Mutating a helical minibinder against a putative zinc protease domain

The target is a putative ATP-dependent zinc protease domain-containing protein from Planctomycetaceae: MDGPVRIGWRERVGLPAWGIEAIEAKSDTGARSSAVDVKNLKFLNEAEDEVSFEVVLSRTDRAQTIPITTKVKRHSKVKSSNGHVSERVVVETEMELGGVRKKIDISLICRKPMQCRMLIGRTALSEDFLVDSSSTYLASERPKKIRKKRVKKKRVKASEANEGEA

The starting design is a minibinder of 90 residues: NEEQEEIEEFLEHFVNLMEEQEKDMEEAERAIREAAEAGDEKKYEEALADYYEAEDMYADNRHTSFLMFKDDFGMDPEEMIEELREYLNQ

Predicted starting complex, target first:
């Protein structure tokens, strides 16, 4: 393949080392590192060099997850200005997009809200991809919108509760 | 019908996302005031950086939401705002 692969700002990427055929991702040229939404992040030993977590695959159903155990590449503890200690955990995995398969560093984002499941940072894009900011799904297939029926939780507002009691 | 359910799911997630980010900004603002009252220049600068990071995340998530809504449902931001208004008035 001559030159970088052209991709949309929104794509579905593969994470084949993690058995993930497709996860929704956004290109983020403002960030050096890639990131992915996870939950239940736990270190597996006192050395903190192995980690388990669940990659969240769905924006709207956080029970749709893939469990992963892998080595920690970088780990730092950052004390915020309000005294909270936050952790930055980076692991290595493989990304597949547009016929390109490459190793990437990816931060595990827990307890911070993300609109997309994954962000593709500059180091993942560098040399291999050009982002077309006006297009989506140039190098991947747009997902089909087939979903299971589920019971919605009804939010109870003060005004709604008063109306329902009559 | 399936599309309307998808719209409502998107909007529910959007509301939750924006509320979480508003909390993050409020927490950072509180930290700024506390550092200023303590005269702690280092903590003040750190709290200000946290605030700007939270503000950047808020703006990015909001903008991305409008773009995704248009890409998913073919609606521009004004149409999304109308859908959101109806959702919140249920």
């Amino acid at each position: 393949m001559d030159g970088p692969v052209r991709i949309g700002w929104r794509e579905r990427v593969g994470l084949p080392a993690w058995g993930i055929e497709a996860i929704e991702a956004k290109s983020d040229t403002g960030a050096r590192s890639s990131a992915v939404d996870v939950k239940n992040l736990k270190f597996l030993n006192e050395a903190e060099d192995e980690v388990s977590f669940e990659v969240v695959l769905s924006r709207t159903d956080r029970a749709q997850t893939i469990p992963i155990t892998t080595k920690v590449k970088r780990h730092s503890k950052v004390k915020s200005s309000n005294g909270h200690v936050s952790e930055r955990v980076v692991v290595e995995t493989e990304m597949e997009l547009g016929g390109v398969r490459k190793k990437i560093d990816i931060s595990l984002i827990c307890r911070k809200p993300m609109q997309c499941r994954m962000l593709i940072g500059r180091t993942a894009l560098s040399e291999d991809f050009l982002v077309d900011s006006s297009s989506t799904y140039l190098a991947s297939e747009r997902p089909k919108k087939i979903r299971k029926k589920r019971v919605k939780k009804k939010r109870v507002k003060a005004s709604e509760a008063n109306e329902g009691e009559a | 019908n399936e599309e309307q359910e998808e719209i409502e799911e998107f909007l529910e997630h959007f509301v939750n996302l924006m509320e979480e980010q508003e909390k993050d900004m409020e927490e950072a603002e509180r930290a700024i005031r506390e550092a200023a009252e303590a005269g702690d220049e280092k903590k003040y600068e750190e709290a200000l950086a946290d605030y700007y990071e939270a503000e950047d995340m808020y703006a990015d998530n909001r903008h991305t939401s409008f773009l995704m809504f248009k890409d998913d449902f073919g609606m521009d931001p004004e149409e999304m705002i109308e859908e959101l208004r109806e959702y919140l008035n249920q």

The site is made largely of loops and is rich in positive charge. The binder's first helix runs past target Arg59, Thr60, Pro113 and Gln115. Its second helix reaches from target Ser81 and Lys112, past Lys26, to Trp9, Arg10 and Arg142.

All structures and outcomes here are computed, and none has been confirmed by experiment. Each candidate mutates the template, meaning the best binder so far, and is compared with it. The starting design is the first template.

1. Asp71Glu, in the second helix, comes out far behind in the prediction. The template's Asp71 forms salt bridges with target Arg10 and Arg142 and hydrogen-bonds to target Thr136. Glutamate keeps Thr136 and the Arg142 bridge, but loses Arg10 and a backbone hydrogen bond to Arg142. Since the charge is unchanged, the extra methylene probably carries the carboxylate beyond the spot where it can serve both arginines. Asp71 stays.

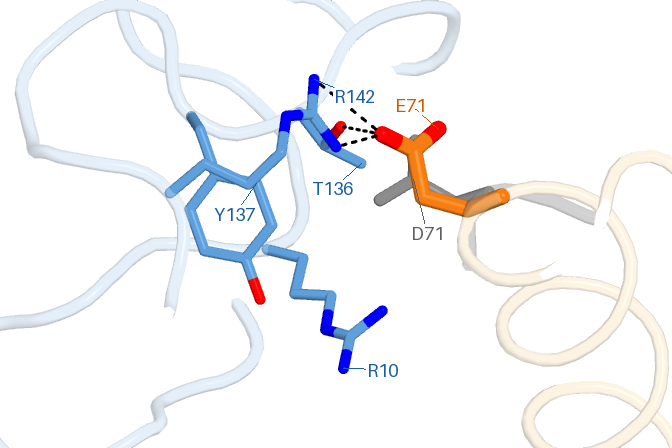
Asp71Glu with target Arg10, Thr136, Tyr137 and Arg142, showing the old side chain in gray, the new one in orange and target residues in blue. In every panel, a dashed line is a polar contact in that particular model; the text goes by what most predictions agree on, which may be fewer bonds.

2. With Asp60Phe and Phe66Ala, both in the second helix, predicted binding is much weaker. Phe60 rests against target Leu119 but gives up the aspartate's salt bridge to target Lys26. The binder shifts, and its Thr64 also loses a hydrogen bond to that lysine. Position 66 has no lasting target contact in either form. A hydrophobic contact may be a poor trade for the charge pair, though removing Phe66 could matter too. Neither mutation is kept.

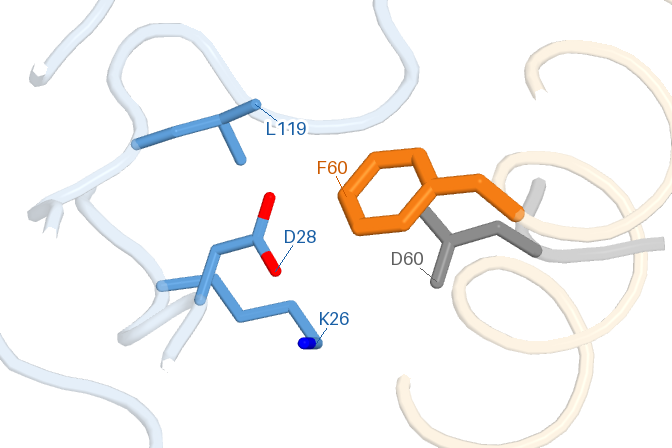
Asp60Phe with target Lys26, Asp28 and Leu119.

3. Glu19Ser leaves predicted affinity essentially unchanged. The binder settles a little differently on the target, but neither side chain at this first-helix position makes a steady contact, which plausibly explains the indifference. The template retains Glu19.

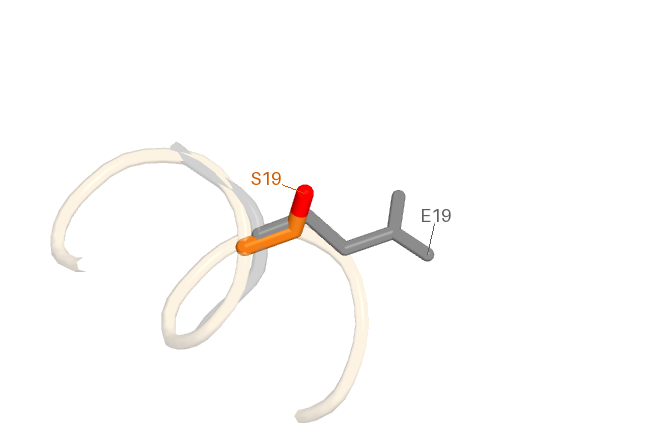
Glu19Ser, with the old binder superimposed on the new pose and no target residue near enough to draw.

4. Asp72Tyr brings a large predicted loss. Asp72, in the second helix, joins its neighbor Asp71 in pairing with target Arg10. Tyrosine is bulky and neutral, so it cannot supply that salt bridge. The candidate has no reliable placement on the target, so the ring's contacts are unknown, but the missing charge is a reasonable suspect. Asp72 remains.

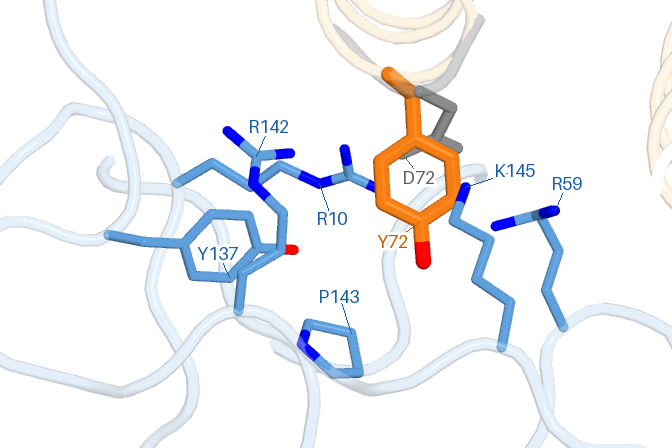
Asp72Tyr overlaid on the earlier pose, with target residues including Arg10, Arg59, Arg142 and Lys145.

5. When Ala31Val is combined with Asp72Ser, computed binding goes down sharply. In the template, Ala31 of the first helix only grazes target Ser81, while Asp72 holds target Arg10. Again the binding position is uncertain. A small residue at 72 failing like a large one suggests that charge matters more than size here, although Val31 may contribute. Both mutations are dropped.

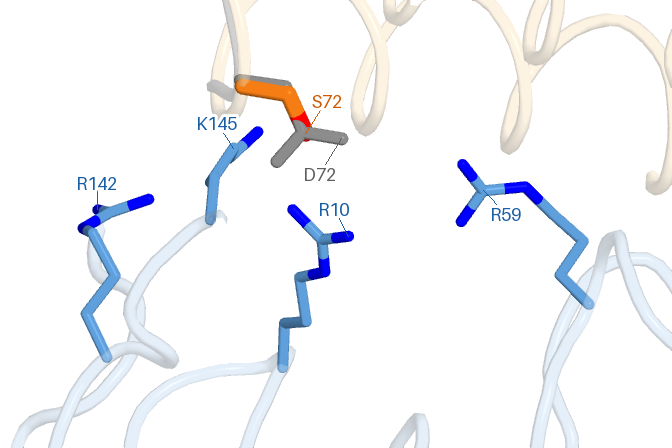
Asp72Ser overlaid on the earlier pose, with target Arg10, Arg59, Arg142 and Lys145.

6. His13Gln, in the first helix, comes out ahead in the prediction. Histidine lies against target Arg59 and hydrogen-bonds to its backbone and to target Gln115. Glutamine also hydrogen-bonds to both residues, and it packs against target Thr60 as well as Arg59. Its flexible arm and amide tip, which can both donate and accept hydrogen bonds, may fit between these loops better than a rigid ring. This candidate becomes the template.

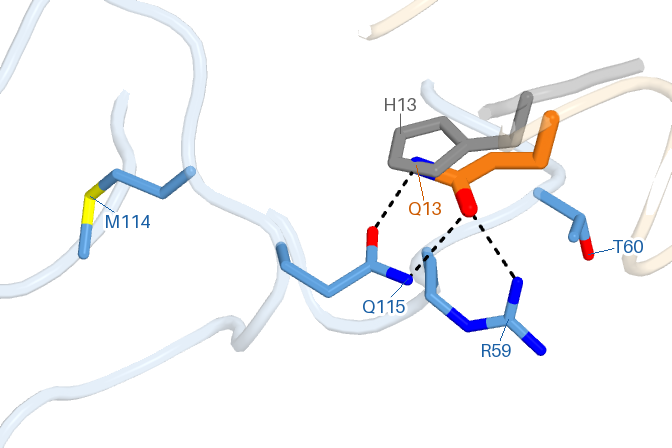
His13Gln with target Arg59, Thr60, Met114 and Gln115.

7. For Glu6Asp with Asp71Ser, predicted affinity is far lower. In the first helix, Glu6 merely leans on target Lys145, whereas Asp6 forms salt bridges with target Lys145 and Arg147. Ser71, however, loses both of the aspartate's arginine bridges and only brushes target Thr136 and Arg142. The binder moves, and its Gln13 lets go of target Gln115. The new charge pairs apparently cannot make up for those lost at 71, though the mutations are not tested separately. The template stands.

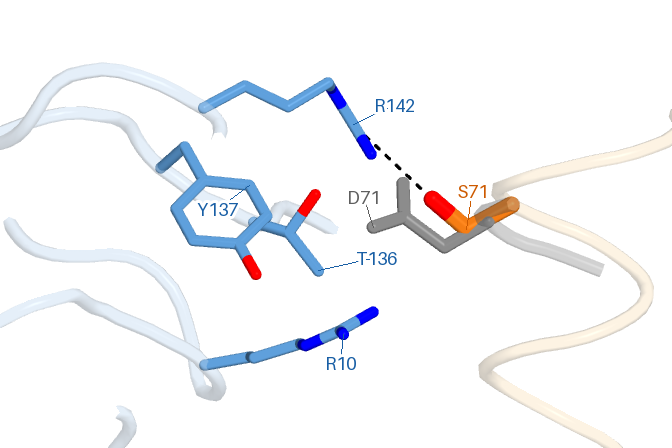
Asp71Ser with target Arg10, Thr136, Tyr137 and Arg142.

8. Asp50Tyr and Leu67Arg, both in the second helix, give a predicted gain. Asp50 makes only glancing contact with target Ser80 and Ser81 in the template, while Tyr50 packs against target Lys112, whose long hydrocarbon stem can suit an aromatic ring. Arg67 preserves the leucine's contact with target Trp9 and adds a hydrogen bond to the backbone of target Ser133. As the binder repositions, its Tyr52 meets target Asn82 and His84, and its Glu53 hydrogen-bonds to target Ser86. Either mutation could be responsible, and both join Gln13 in the template.

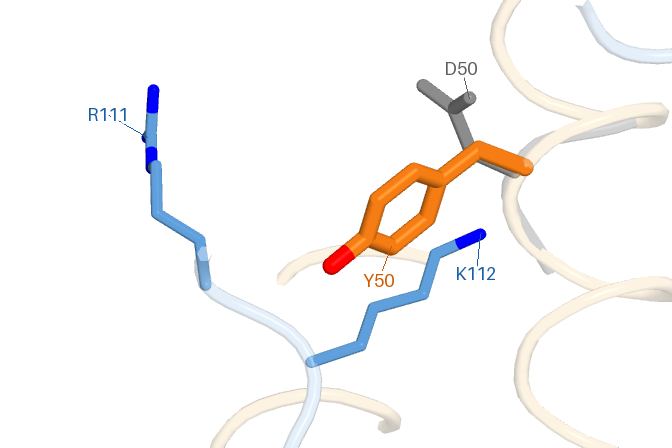
Asp50Tyr with target Arg111 and Lys112, the old binder superimposed on the new pose.

9. The candidate carrying Phe10Ile and Met68Gln falls far behind in the prediction. Phe10, in the first helix, lies against target Arg59, and Met68, in the second, against target Arg10 and Gln115. Isoleucine lacks a flat ring to lay against an arginine, and glutamine is more polar than methionine. Either could disturb the packing, but no dependable bound structure emerges to show which. Neither is adopted.

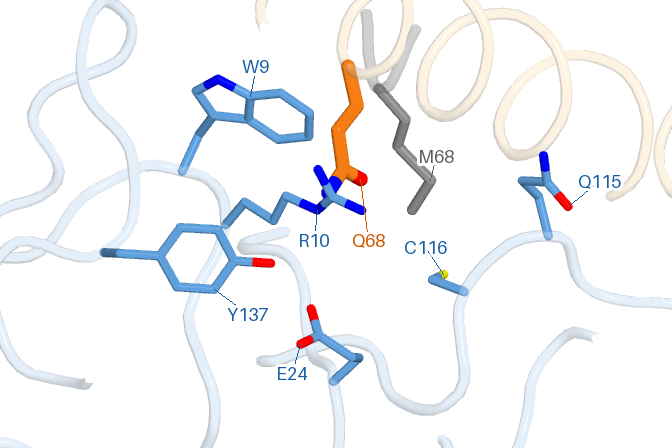
Met68Gln overlaid on the earlier pose, with target residues including Trp9, Arg10, Gln115 and Cys116.

10. Computed binding drops steeply with Glu9Phe and Glu20Met in the first helix. Phe9 packs against target Arg59 and Thr60 but loses the glutamate's hydrogen bond to Thr60. Met20 lies against target Lys112 and Pro113, where Glu20 hardly reaches Pro113. The binder shifts, bringing its Asp60 close to the like-charged target Asp28 and taking its Leu17 off target Gln115. Added packing seems not to repay this disruption and the removal of negative charge at a basic site. Both glutamates stay.

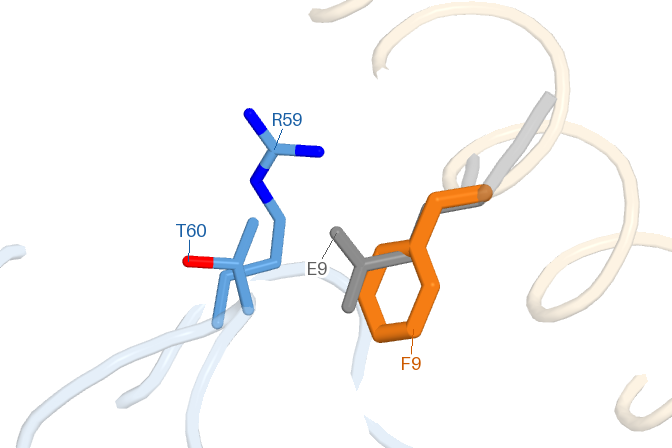
Glu9Phe with target Arg59 and Thr60, the old binder superimposed on the new pose.

11. Pairing Glu2Ile with Asp71Gln makes predicted binding much weaker. Glu2, at the start of the first helix, has a salt bridge to target Arg147, while Ile2 makes no steady contact. Gln71 loses the bridges to target Arg10 and Arg142 and only skims target Trp9, Ser134 and Thr136. The binder shifts as well. Both mutations remove charge pairs, so both may share the cost, and neither is carried forward.

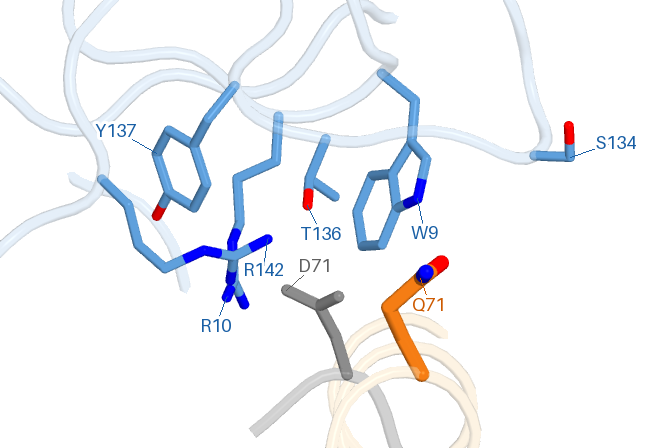
Asp71Gln with target Trp9, Arg10, Ser134, Thr136, Tyr137 and Arg142.

12. Asp60Asn produces a large predicted loss. Asparagine has nearly the shape of aspartate but no charge, and the salt bridge to target Lys26 fades to a marginal contact. The binder moves, pulling its Tyr50 off target Lys112 and its Tyr52 off target Asn82 and His84. This charge pair therefore seems to hold the second helix in register, which also fits the result with Phe60. Asp60 is retained.

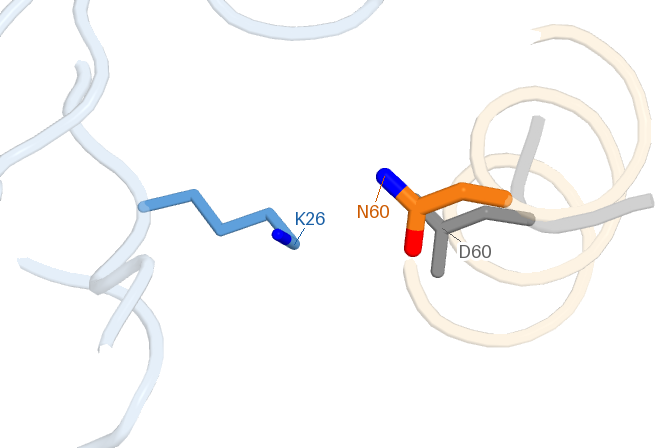
Asp60Asn with target Lys26, the old binder superimposed on the new pose.

13. With Glu5Gln, in the first helix, predicted affinity is much lower. Neither residue touches the target steadily, so local contacts do not explain the result. The binder does shift, its Glu6 leaving target Lys145 and its Tyr52 leaving target Asn82 and His84. Weaker long-range attraction is possible, but removing the charge at 19 had no such cost. The template keeps Glu5.

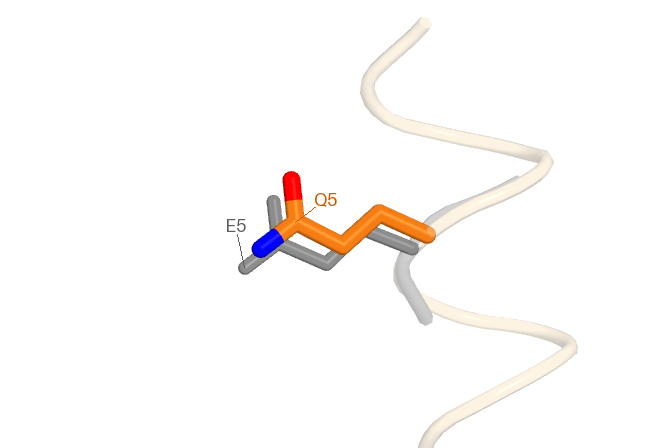
Glu5Gln, with the old binder superimposed on the new pose and no target residue near enough to draw.

14. Asn61Met together with Met68Asp comes out far behind in the prediction. Asn61, in the second helix, hydrogen-bonds to the backbone of target Pro113 and Gln115, a job a methionine side chain cannot take over. Asp68 replaces the long nonpolar side chain that lies on target Arg10 and Gln115 with a short charged one. The candidate cannot be placed with confidence, so both explanations remain inferences. The template is unchanged.

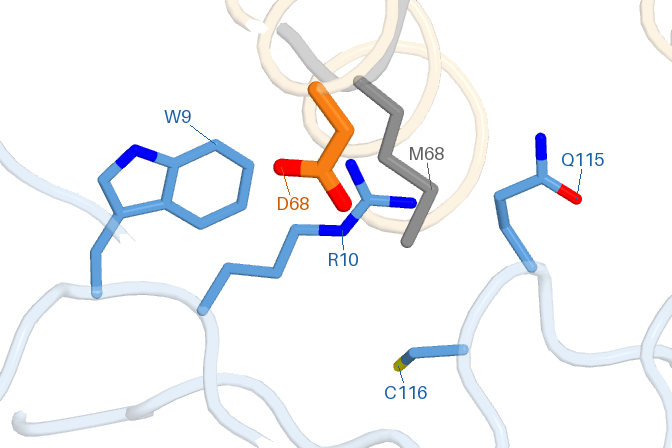
Met68Asp overlaid on the earlier pose, with target Trp9, Arg10, Gln115 and Cys116.

15. Under Asp60Gln and Met68Gln, computed binding goes down heavily. The pair removes the charge facing target Lys26 and the methionine lying on target Arg10 and Gln115, and no trustworthy arrangement of the complex results. Neutralizing position 60 is already costly alone, so this says little about Gln68. Both are discarded.

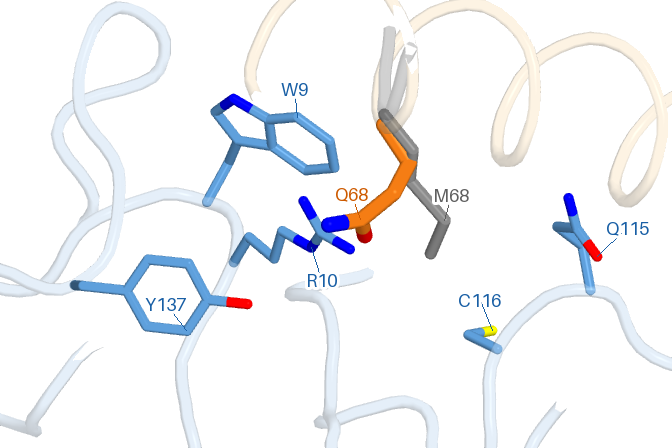
Met68Gln overlaid on the earlier pose, with target Trp9, Arg10, Gln115, Cys116 and Tyr137.

16. Glu6Val weakens predicted binding, plainly though not drastically. Valine packs against target Lys145 and Arg147 but cannot keep the glutamate's salt bridge to Lys145, and binder Phe10 loses touch with target Arg59. Binder Glu5 and Glu12 pick up bridges to target Arg147 and Arg150, respectively, which may cushion the loss. Glu6 stays.

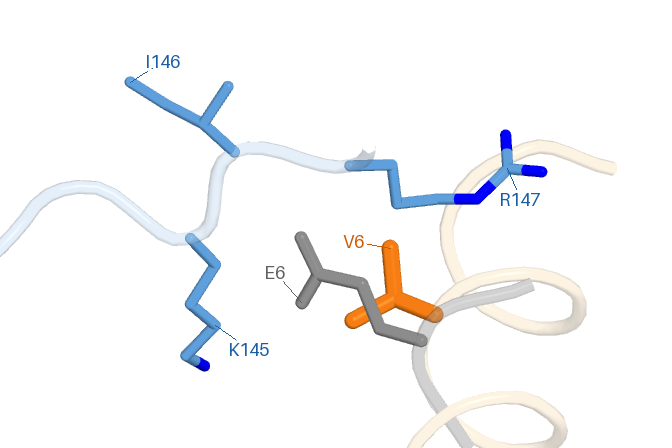
Glu6Val with target Lys145, Ile146 and Arg147.

17. Tyr50Asn with Asp71Gln gives far lower predicted affinity. The mutations remove the ring that rests on target Lys112 and the carboxylate that pairs with target Arg10 and Arg142. The candidate's position on the target is unresolved. The result fits the earlier losses at 71 but cannot establish what Tyr50 is worth alone. Neither mutation is kept.

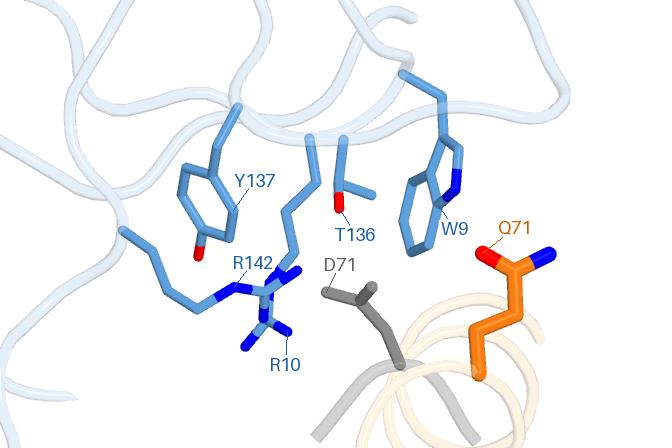
Asp71Gln overlaid on the earlier pose, with target Trp9, Arg10, Thr136, Tyr137 and Arg142.

The best design overall is candidate 8, which carries His13Gln, Asp50Tyr and Leu67Arg. Its interface is modelled with confidence, and its predicted binding is much stronger than that of the starting design.

Its sequence is: NEEQEEIEEFLEQFVNLMEEQEKDMEEAERAIREAAEAGDEKKYEEALAYYYEAEDMYADNRHTSFRMFKDDFGMDPEEMIEELREYLNQ

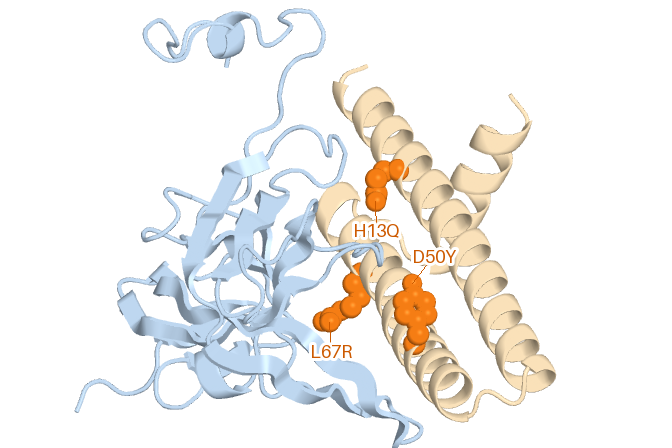
The final complex, with the target in pale blue, the binder in pale orange and the side chains that differ from the start as orange spheres.

The predictions favor a binder that meets this basic surface with precisely placed acids: Asp60 against target Lys26, Asp71 between target Arg10 and Arg142, and Asp72 against target Arg10. At 60, even the neutral look-alike asparagine fares badly, and at 71 so does the longer glutamate. In the first helix, they favor Glu6 near target Lys145 and a flexible amide, Gln13, among target Arg59, Thr60 and Gln115.

They also favor the combination of an aromatic Tyr50 on target Lys112 with Arg67, which lies on target Trp9 and reaches the backbone of target Ser133. The packing of binder Phe10 and Met68 and the hydrogen bonds of binder Asn61 look worth preserving, though these residues are only ever changed alongside others. The predictions argue against trading salt bridges or hydrogen bonds for hydrophobic contact, and against assuming that a residue without contacts is free to change: binder position 19 tolerates serine, but position 5 does not tolerate glutamine.